Changing a minibinder against an MmcB-related protein

The starting design is a helical minibinder of 69 residues. Its target is the DNA repair protein MmcB-related protein from Pseudomonadota, possibly a single domain of it.

Target sequence: MQNAITTLQDGPGPRTGSLAGVSAGIARGVCRYLAAAGYGCLLETPLRSGRRADVMAIGPQGEIVIVEIKSGPQDFRTDRKWPDYREFCDRFYFAVDQAFPVALIPEEVGLLIADRYGAAELRASARHPLPGARRKAVSLGFARLAALRLQATLDPQAPHGLL

Starting design: SDREEAIEFYREMGGEGLDDEQLLTMIFVMHRKKVHDNPDLSDEEKYAKVDELRKKLEAEKAALRAAAQ

Structure prediction before any mutation:
């Protein structure tokens, strides 16, 4: 897990997925904030919908949180499918930096303000509890993804084609 | 004060629709960033100052909530 977070702090190597530049700083701050609150975090988590959550986090009591990072107004305005994320979490947040025009974010959605050092809750998310079967499936997928990424970090030479 | 000036700044920059708690939260994030960006502070000093800022924010929010009753 920490090595996945380390890749967000990038040297000259490639930036991963959709998280680059400002978004990488926000992701680091969000994950630090959530980890301090006892959540385990993964970045770019695939969902059954075919989308990837920028951050998915699971709390010590099994609460599932998704955080979608928006780097600027155009990024938000072009994403018309963000409500679909609510099917995969108990609470949903957008995370933006201090330069983002926060009035653009719908009032019914949770909001984090973040930079590369941390985050803070600007607006709480309402709870939309997952059904038990969906919670089990999401939690299992999260656990498997975390384990596979940890193995890849600890043994990057492993022959992936033999799985 | 610097806090009052920061609140006015955020409200004028498009803080329409943000309440005082939300503005205080924005100010907290701004001050925390300044602490972390300060090269003259050790890591221990940064953590202590950020902890002070967090406690201040929590107290200010609690005071606002009490006054609204």
């Amino acid at each position: 897990m920490q090595n996945a977070i380390t890749t967000l702090q990038d040297g000259p190597g490639p930036r991963t997925g959709s998280l680059a530049g400002v978004s990488a700083g926000i992701a680091r701050g969000v994950c630090r904030y959530l980890a301090a609150a006892g959540y385990g975090c993964l970045l770019e988590t695939p969902l059954r919908s075919g989308r990837r959550a920028d951050v998915m986090a699971i709390g010590p009591q099994g609460e599932i949180v998704i955080v979608e990072i928006k780097s600027g107004p155009q990024d938000f305005r072009t994403d018309r499918k963000w409500p679909d994320y609510r099917e995969f979490c108990d609470r949903f947040y957008f995370a933006v930096d201090q330069a983002f025009p926060v009035a653009l974010i719908p009032e019914e959605v949770g909001l984090l303000i973040a930079d590369r050092y941390g985050a803070a809750e600007l607006r709480a998310s309402a709870r939309h509890p997952l059904p038990g079967a969906r919670r089990k499936a999401v939690s299992l997928g999260f656990a498997r993804l975390a384990a596979l990424r940890l193995q890849a970090t600890l043994d990057p030479q492993a022959p992936h084609g033999l799985l | 004060s610097d806090r009052e000036e920061a609140i006015e700044f955020y409200r004028e920059m498009g803080g329409e629709g943000l309440d005082d708690e939300q503005l205080l939260t924005m100010i907290f994030v701004m001050h925390r960033k300044k602490v972390h960006d300060n090269p003259d502070l050790s890591d221990e000093e940064k953590y202590a100052k950020v902890d002070e800022l967090r406690k201040k924010l929590e107290a200010e929010k609690a005071a606002l909530r009490a006054a609204a009753q």

The binder lays helix 2 across the target's strands. Its Q22, T25, M26, F28 and V29 cover a patch formed by target Q98, I113, A120 and L122. Further along, binder R32 hydrogen-bonds to the backbone of target G118 and A119, while binder K33, H36 and D37 gather around target Y117. Below, residues belong to the binder unless marked as the target's. All structures and binding outcomes here are computed predictions, with no measured affinity behind them.

1. What does Q22R/D37E do to the starting design? The mutant is predicted to bind better and becomes the current lead. Q22, on helix 2, only packed against target L122. Arginine also hydrogen-bonds to that residue's backbone and forms a salt bridge with target E107, despite lying against the like-charged target R123. E37 gives up the contacts D37 had with target Y117. The pose shifts, bringing F9, Y10 and M13 of helix 1 onto target Q98 and V102. Arginine's reach and charge plausibly help, though neither change is tested alone.

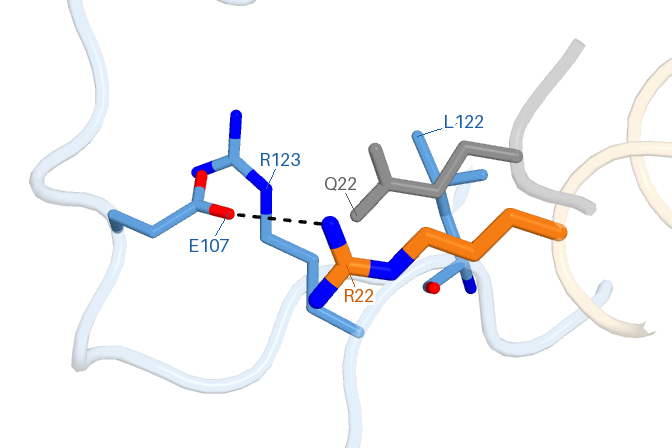
Q22R beside target E107, L122 and R123, with the old side chain gray, the new one orange and target residues blue. In every panel, a dashed line is a polar contact in that particular model; the discussion ignores those that don't recur across predictions.

2. How does K33T/D43Y/R54N fare? Predicted binding is greatly reduced. In the current lead, K33 touches target Q98, while on helix 3, R54 touches target A36 and D43 pairs with target R28 and R116 and hydrogen-bonds to target Y117. Losing that negative charge is a possible cause, but the mutant has no reliable pose to inspect.

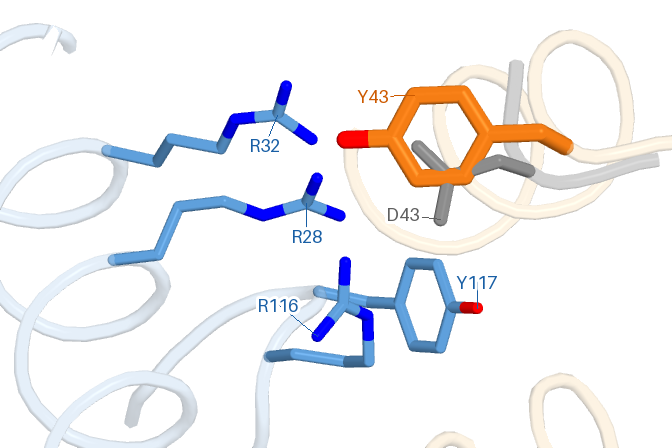
D43Y laid onto the earlier pose, with target R28, R32, R116 and Y117.

3. What follows from F28T/K33P? The calculation strongly disfavors it, and finds no dependable placement on the target. Threonine offers less surface than the F28 ring that lay on target A120, and proline may distort helix 2 where K33 met target Q98. Either could be responsible.

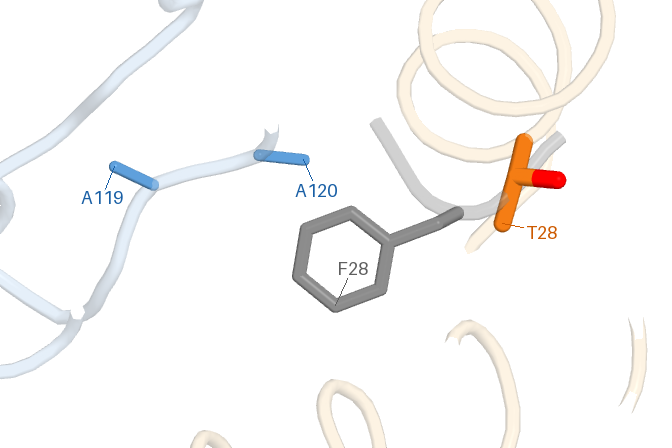
F28T laid onto the earlier pose, with target A119 and A120.

4. What is the effect of F9L? It is predicted to boost binding and is carried forward. F9, on helix 1, rested on target Q98, whereas leucine makes no lasting contact with the target. The contacts do not explain the gain.

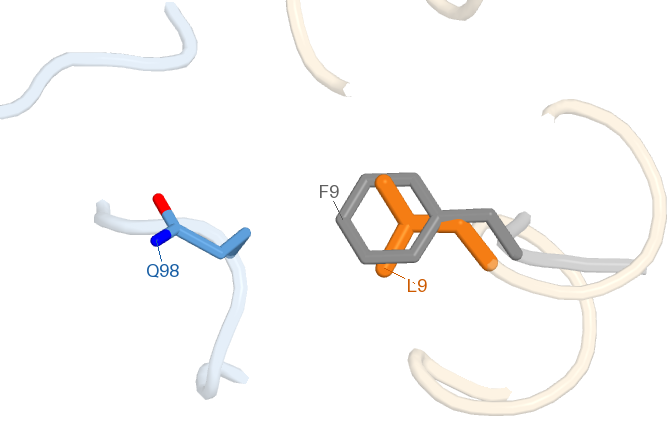
F9L near target Q98.

5. How does Y10W/K33L compare? Predicted binding is essentially unchanged, so the current lead stays. Tryptophan keeps tyrosine's contact with target V102 and extends to target L122, and leucine takes over lysine's place against target Q98. Y47 also picks up target R28 and R116, but the extra contacts bring no net benefit.

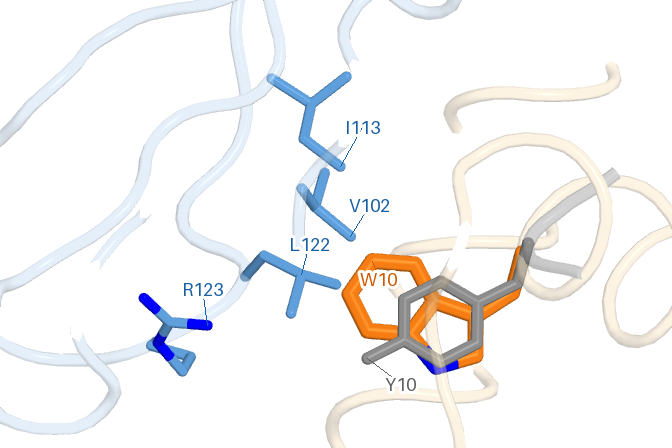
Y10W with target V102, I113, L122 and R123.

6. What happens with D43W? The mutant is predicted to bind far worse. Tryptophan keeps neither the salt bridges to target R28 and R116 nor the hydrogen bond to target Y117, and the binder's R32 loses part of its hold on the nearby strand. This single change suggests that a small acid suits this positively charged corner much better than a bulky ring.

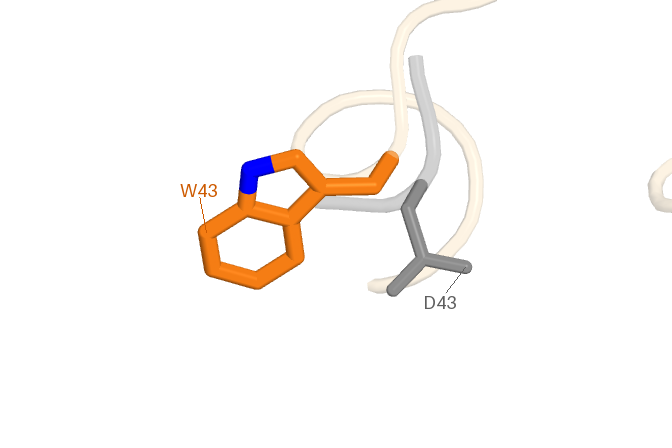
D43W, with the old binder laid onto the new pose and no target residue close enough to draw.

7. Where does T25M/R32K/V50F rank? It is far inferior by the score. Methionine cannot make T25's hydrogen bond to the backbone of target E121. Lysine keeps the salt bridge to target D115 but loses arginine's bonds to the backbone of target I113 and G118. F50 lies on target D115, G118 and A119, where valine had touched target Y117. The pose shifts and M13 loses its backbone bond with target V102, so the blame cannot be assigned to one change.

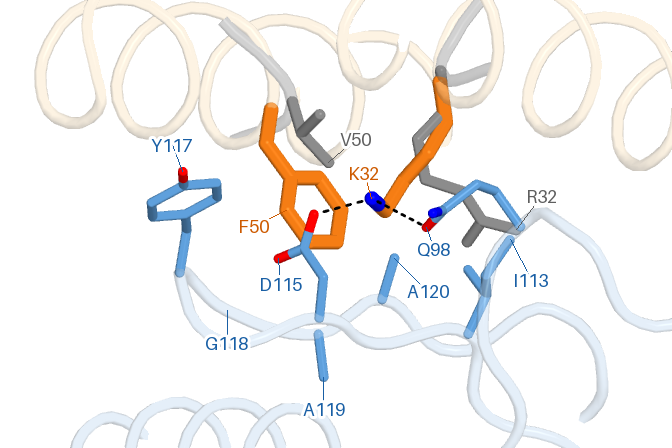
R32K and V50F, with the old binder laid onto the new pose, near target I113, D115, Y117 and G118.

8. What does F28M do? Predicted binding holds about level, and the change is not kept. Methionine covers target A120 as phenylalanine did, which suggests that a sizeable nonpolar side chain suffices here, aromatic or not.

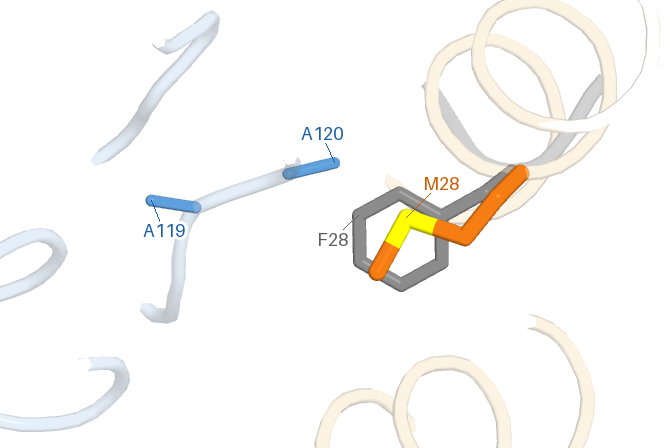
F28M beside target A119 and A120.

9. How does M13A turn out? It is predicted to diminish binding sharply. Alanine retains the backbone-to-backbone hydrogen bond with target V102 and still touches that residue, but cannot reach target Q98 or I113. The long methionine side chain apparently matters in its own right, by filling the space between them.

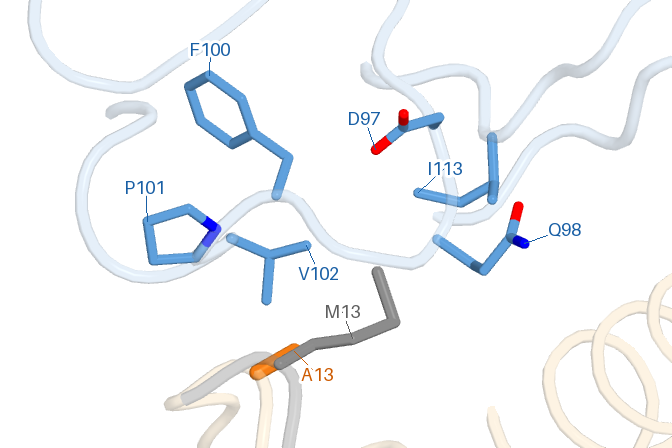
M13A with target Q98, V102, I113 and neighboring residues.

10. What comes of G14R/R32I/K46Q? The mutant is heavily disfavored by the calculation. R14, in the loop after helix 1, gains a contact with target P101, and Q46 adds a hydrogen bond to target Y117. Isoleucine, however, only grazes target D115, where arginine bonded and packed along target I113, A114, D115 and G118. That loss is a likely contributor, although replacing a flexible loop glycine could also cost something.

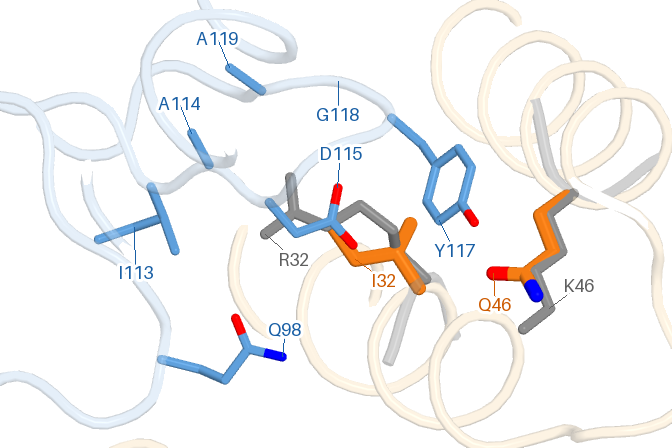
R32I and K46Q with target I113, A114, D115, Y117 and G118.

11. And R32I/D43Q? Predicted binding is reduced by a wide margin. The short, branched isoleucine again falls short of the strand. Glutamine preserves the hydrogen bond to target Y117 but has no charge to pair with target R28 and R116. Both losses may count.

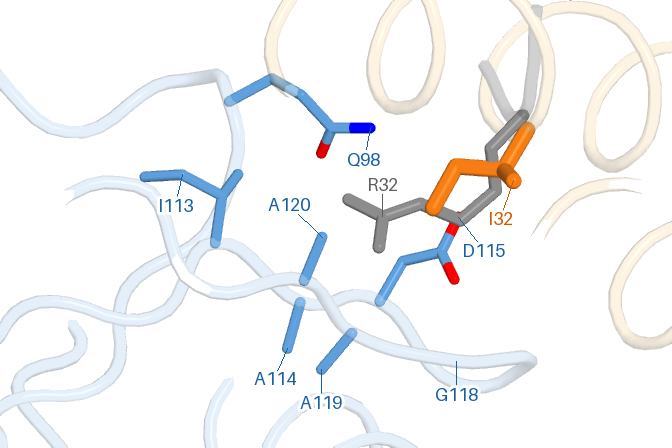
R32I near target Q98, I113, A114, D115 and G118.

12. How does R22Y/D43N/R54F perform? It is predicted to bind much worse. Tyrosine stays on target L122 and hydrogen-bonds to target R123, but the salt bridge to target E107 is gone. N43 and F54 both lose steady contact with the target, and the pose shifts. Removing charge pairs at both ends of the interface may be the cause.

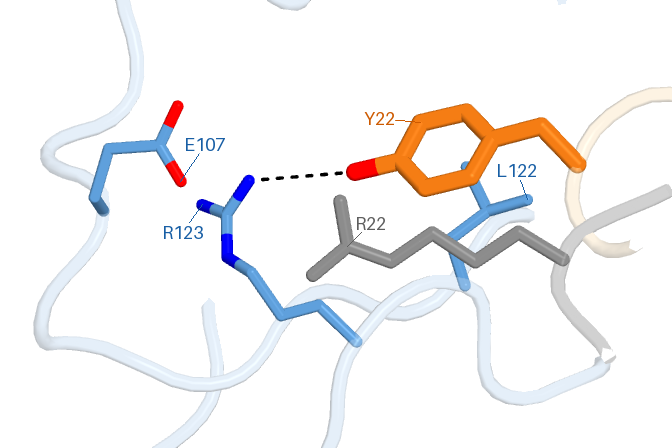
R22Y with target E107, L122 and R123.

13. What is the result of Y10M/R22I/M26E? The score places it far below the current lead. M10 leaves target V102, and I22 keeps only the packing on target L122. Glutamate abandons M26's contact with target L122 and brings a charge near the nonpolar target I113, probably a poor match. In the shifted pose, M13 also comes away from target Q98 and V102.

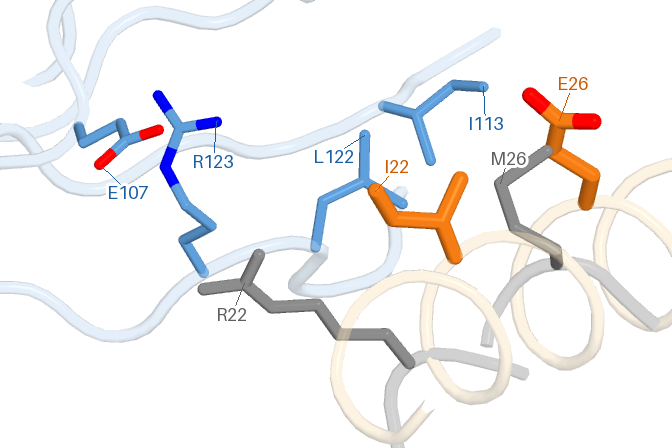
R22I and M26E with target E107, I113, L122 and R123.

14. What about M13F/R22F/H36K? A large drop in binding is predicted. F13 touches target Q98 and V102 but loses the backbone bond and the contact with target I113. F22 packs on target L122 without arginine's polar bonds. K36, on helix 2, keeps only target Y117, where histidine also bonded to target D115. Packing survives at each site, so the lost polar bonds may explain the drop.

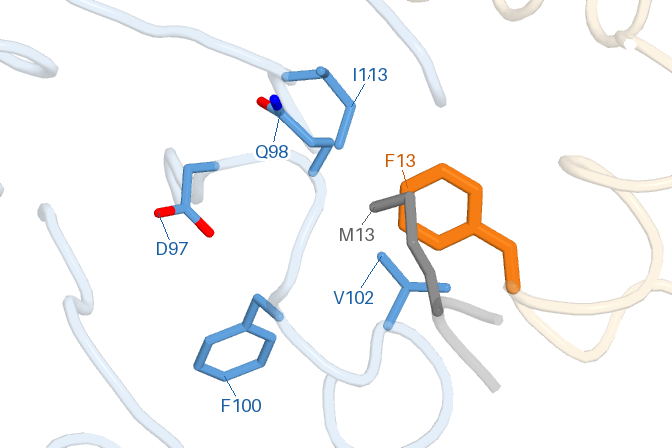
M13F near target Q98, F100, V102 and I113.

15. How does R32M/H36R/E37D come out? The calculation favors it, and it becomes the current lead. Methionine gives up arginine's hydrogen bonds and salt bridge but still lies along target A114, D115 and G118, as isoleucine did not. Position 32 can therefore do without a charge, at least in this combination. R36 hydrogen-bonds to target Q98 and packs on target D115 and Y117, perhaps compensating. D37 restores the starting residue without a steady target contact. No mutant separates these contributions.

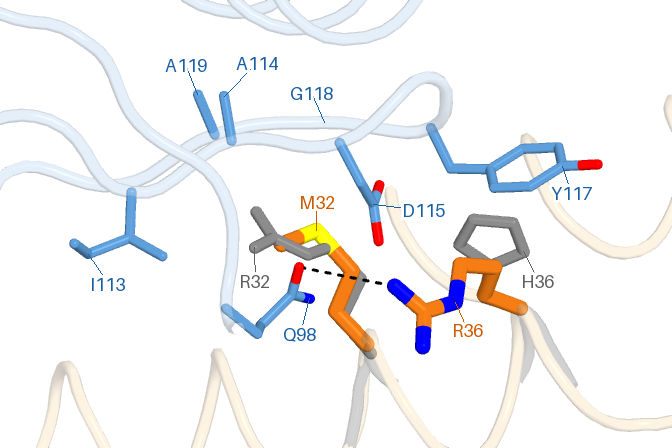
R32M and H36R with target Q98, A114, D115, Y117 and G118.

16. What does M13A/V50I do? It is predicted to bind worse. I50 sits on target Y117 just as valine did, while alanine again loses target Q98. Given mutant 9, the shorter side chain at position 13 is the likelier cause.

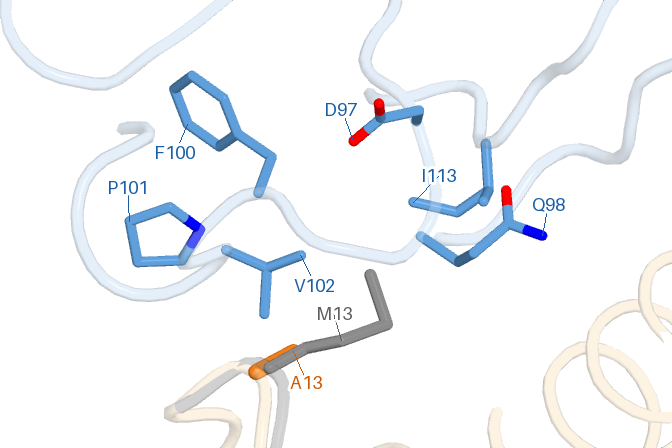
M13A with target Q98, V102 and neighboring residues.

17. Where does M13Q/R22L/R36N stand? It is inferior by the score. Glutamine preserves methionine's contacts and adds hydrogen bonds to the backbone of target Q98 and F100. N36 bonds to target D115 in place of target Q98. Leucine loses the salt bridge to target E107 and the backbone bond to target L122, and T25 loses its bond to target E121. These losses may outweigh the new bonds.

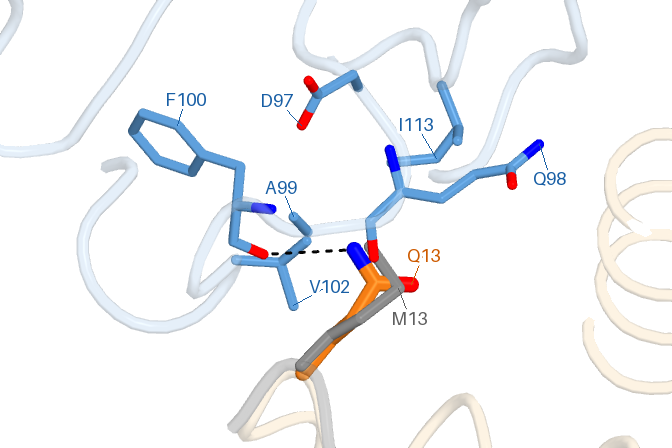
M13Q near target Q98, F100 and V102.

18. What is the effect of K46T? Predicted binding is about the same, and the current lead remains. Threonine rests on target Y117 as lysine did, so this helix 3 position seems to need neither length nor charge. R36 gains a salt bridge with target D115 but also approaches the like-charged target R116.

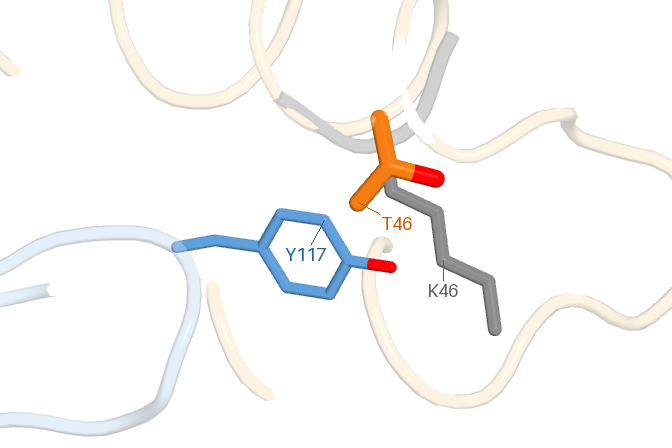
K46T beside target Y117.

The best design overall is mutant 15, which differs from the start by F9L/Q22R/R32M/H36R. It is predicted to bind far better than the starting design, and its interface is modelled with confidence.

Final sequence: SDREEAIELYREMGGEGLDDERLLTMIFVMHMKKVRDNPDLSDEEKYAKVDELRKKLEAEKAALRAAAQ

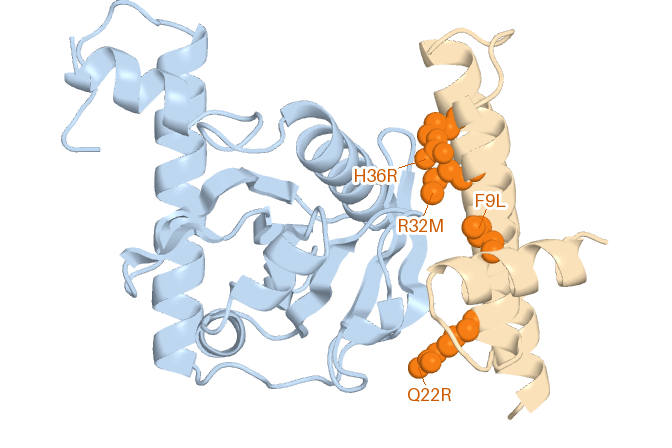
The final complex, with the target pale blue, the binder pale orange and side chains that differ from the start as orange spheres.

The predictions favor a binder that lays helix 2 along the target's strands, with T25 bonding to the backbone of target E121 and nonpolar side chains at 26, 28 and 29 covering target L122, A120 and I113. They favor arginine at 22, reaching target E107, and methionine at 13, spanning target Q98 and V102. Position 32 appears to need a long side chain that lies along target A114, D115 and G118, with methionine there and arginine at 36 the best pairing tried. On helix 3, aspartate is preferred at 43. It joins positions 46 and 50 around target Y117, although its earlier salt bridges are absent from the final model.

The clearest changes to avoid are alanine at 13 and tryptophan at 43, each strongly disfavored on its own. Replacing R22, shortening 32 to isoleucine, and putting glutamate at 26 or proline at 33 are also disfavored, though only tested alongside other changes. Methionine at 28 and threonine at 46 are tolerated without a predicted gain.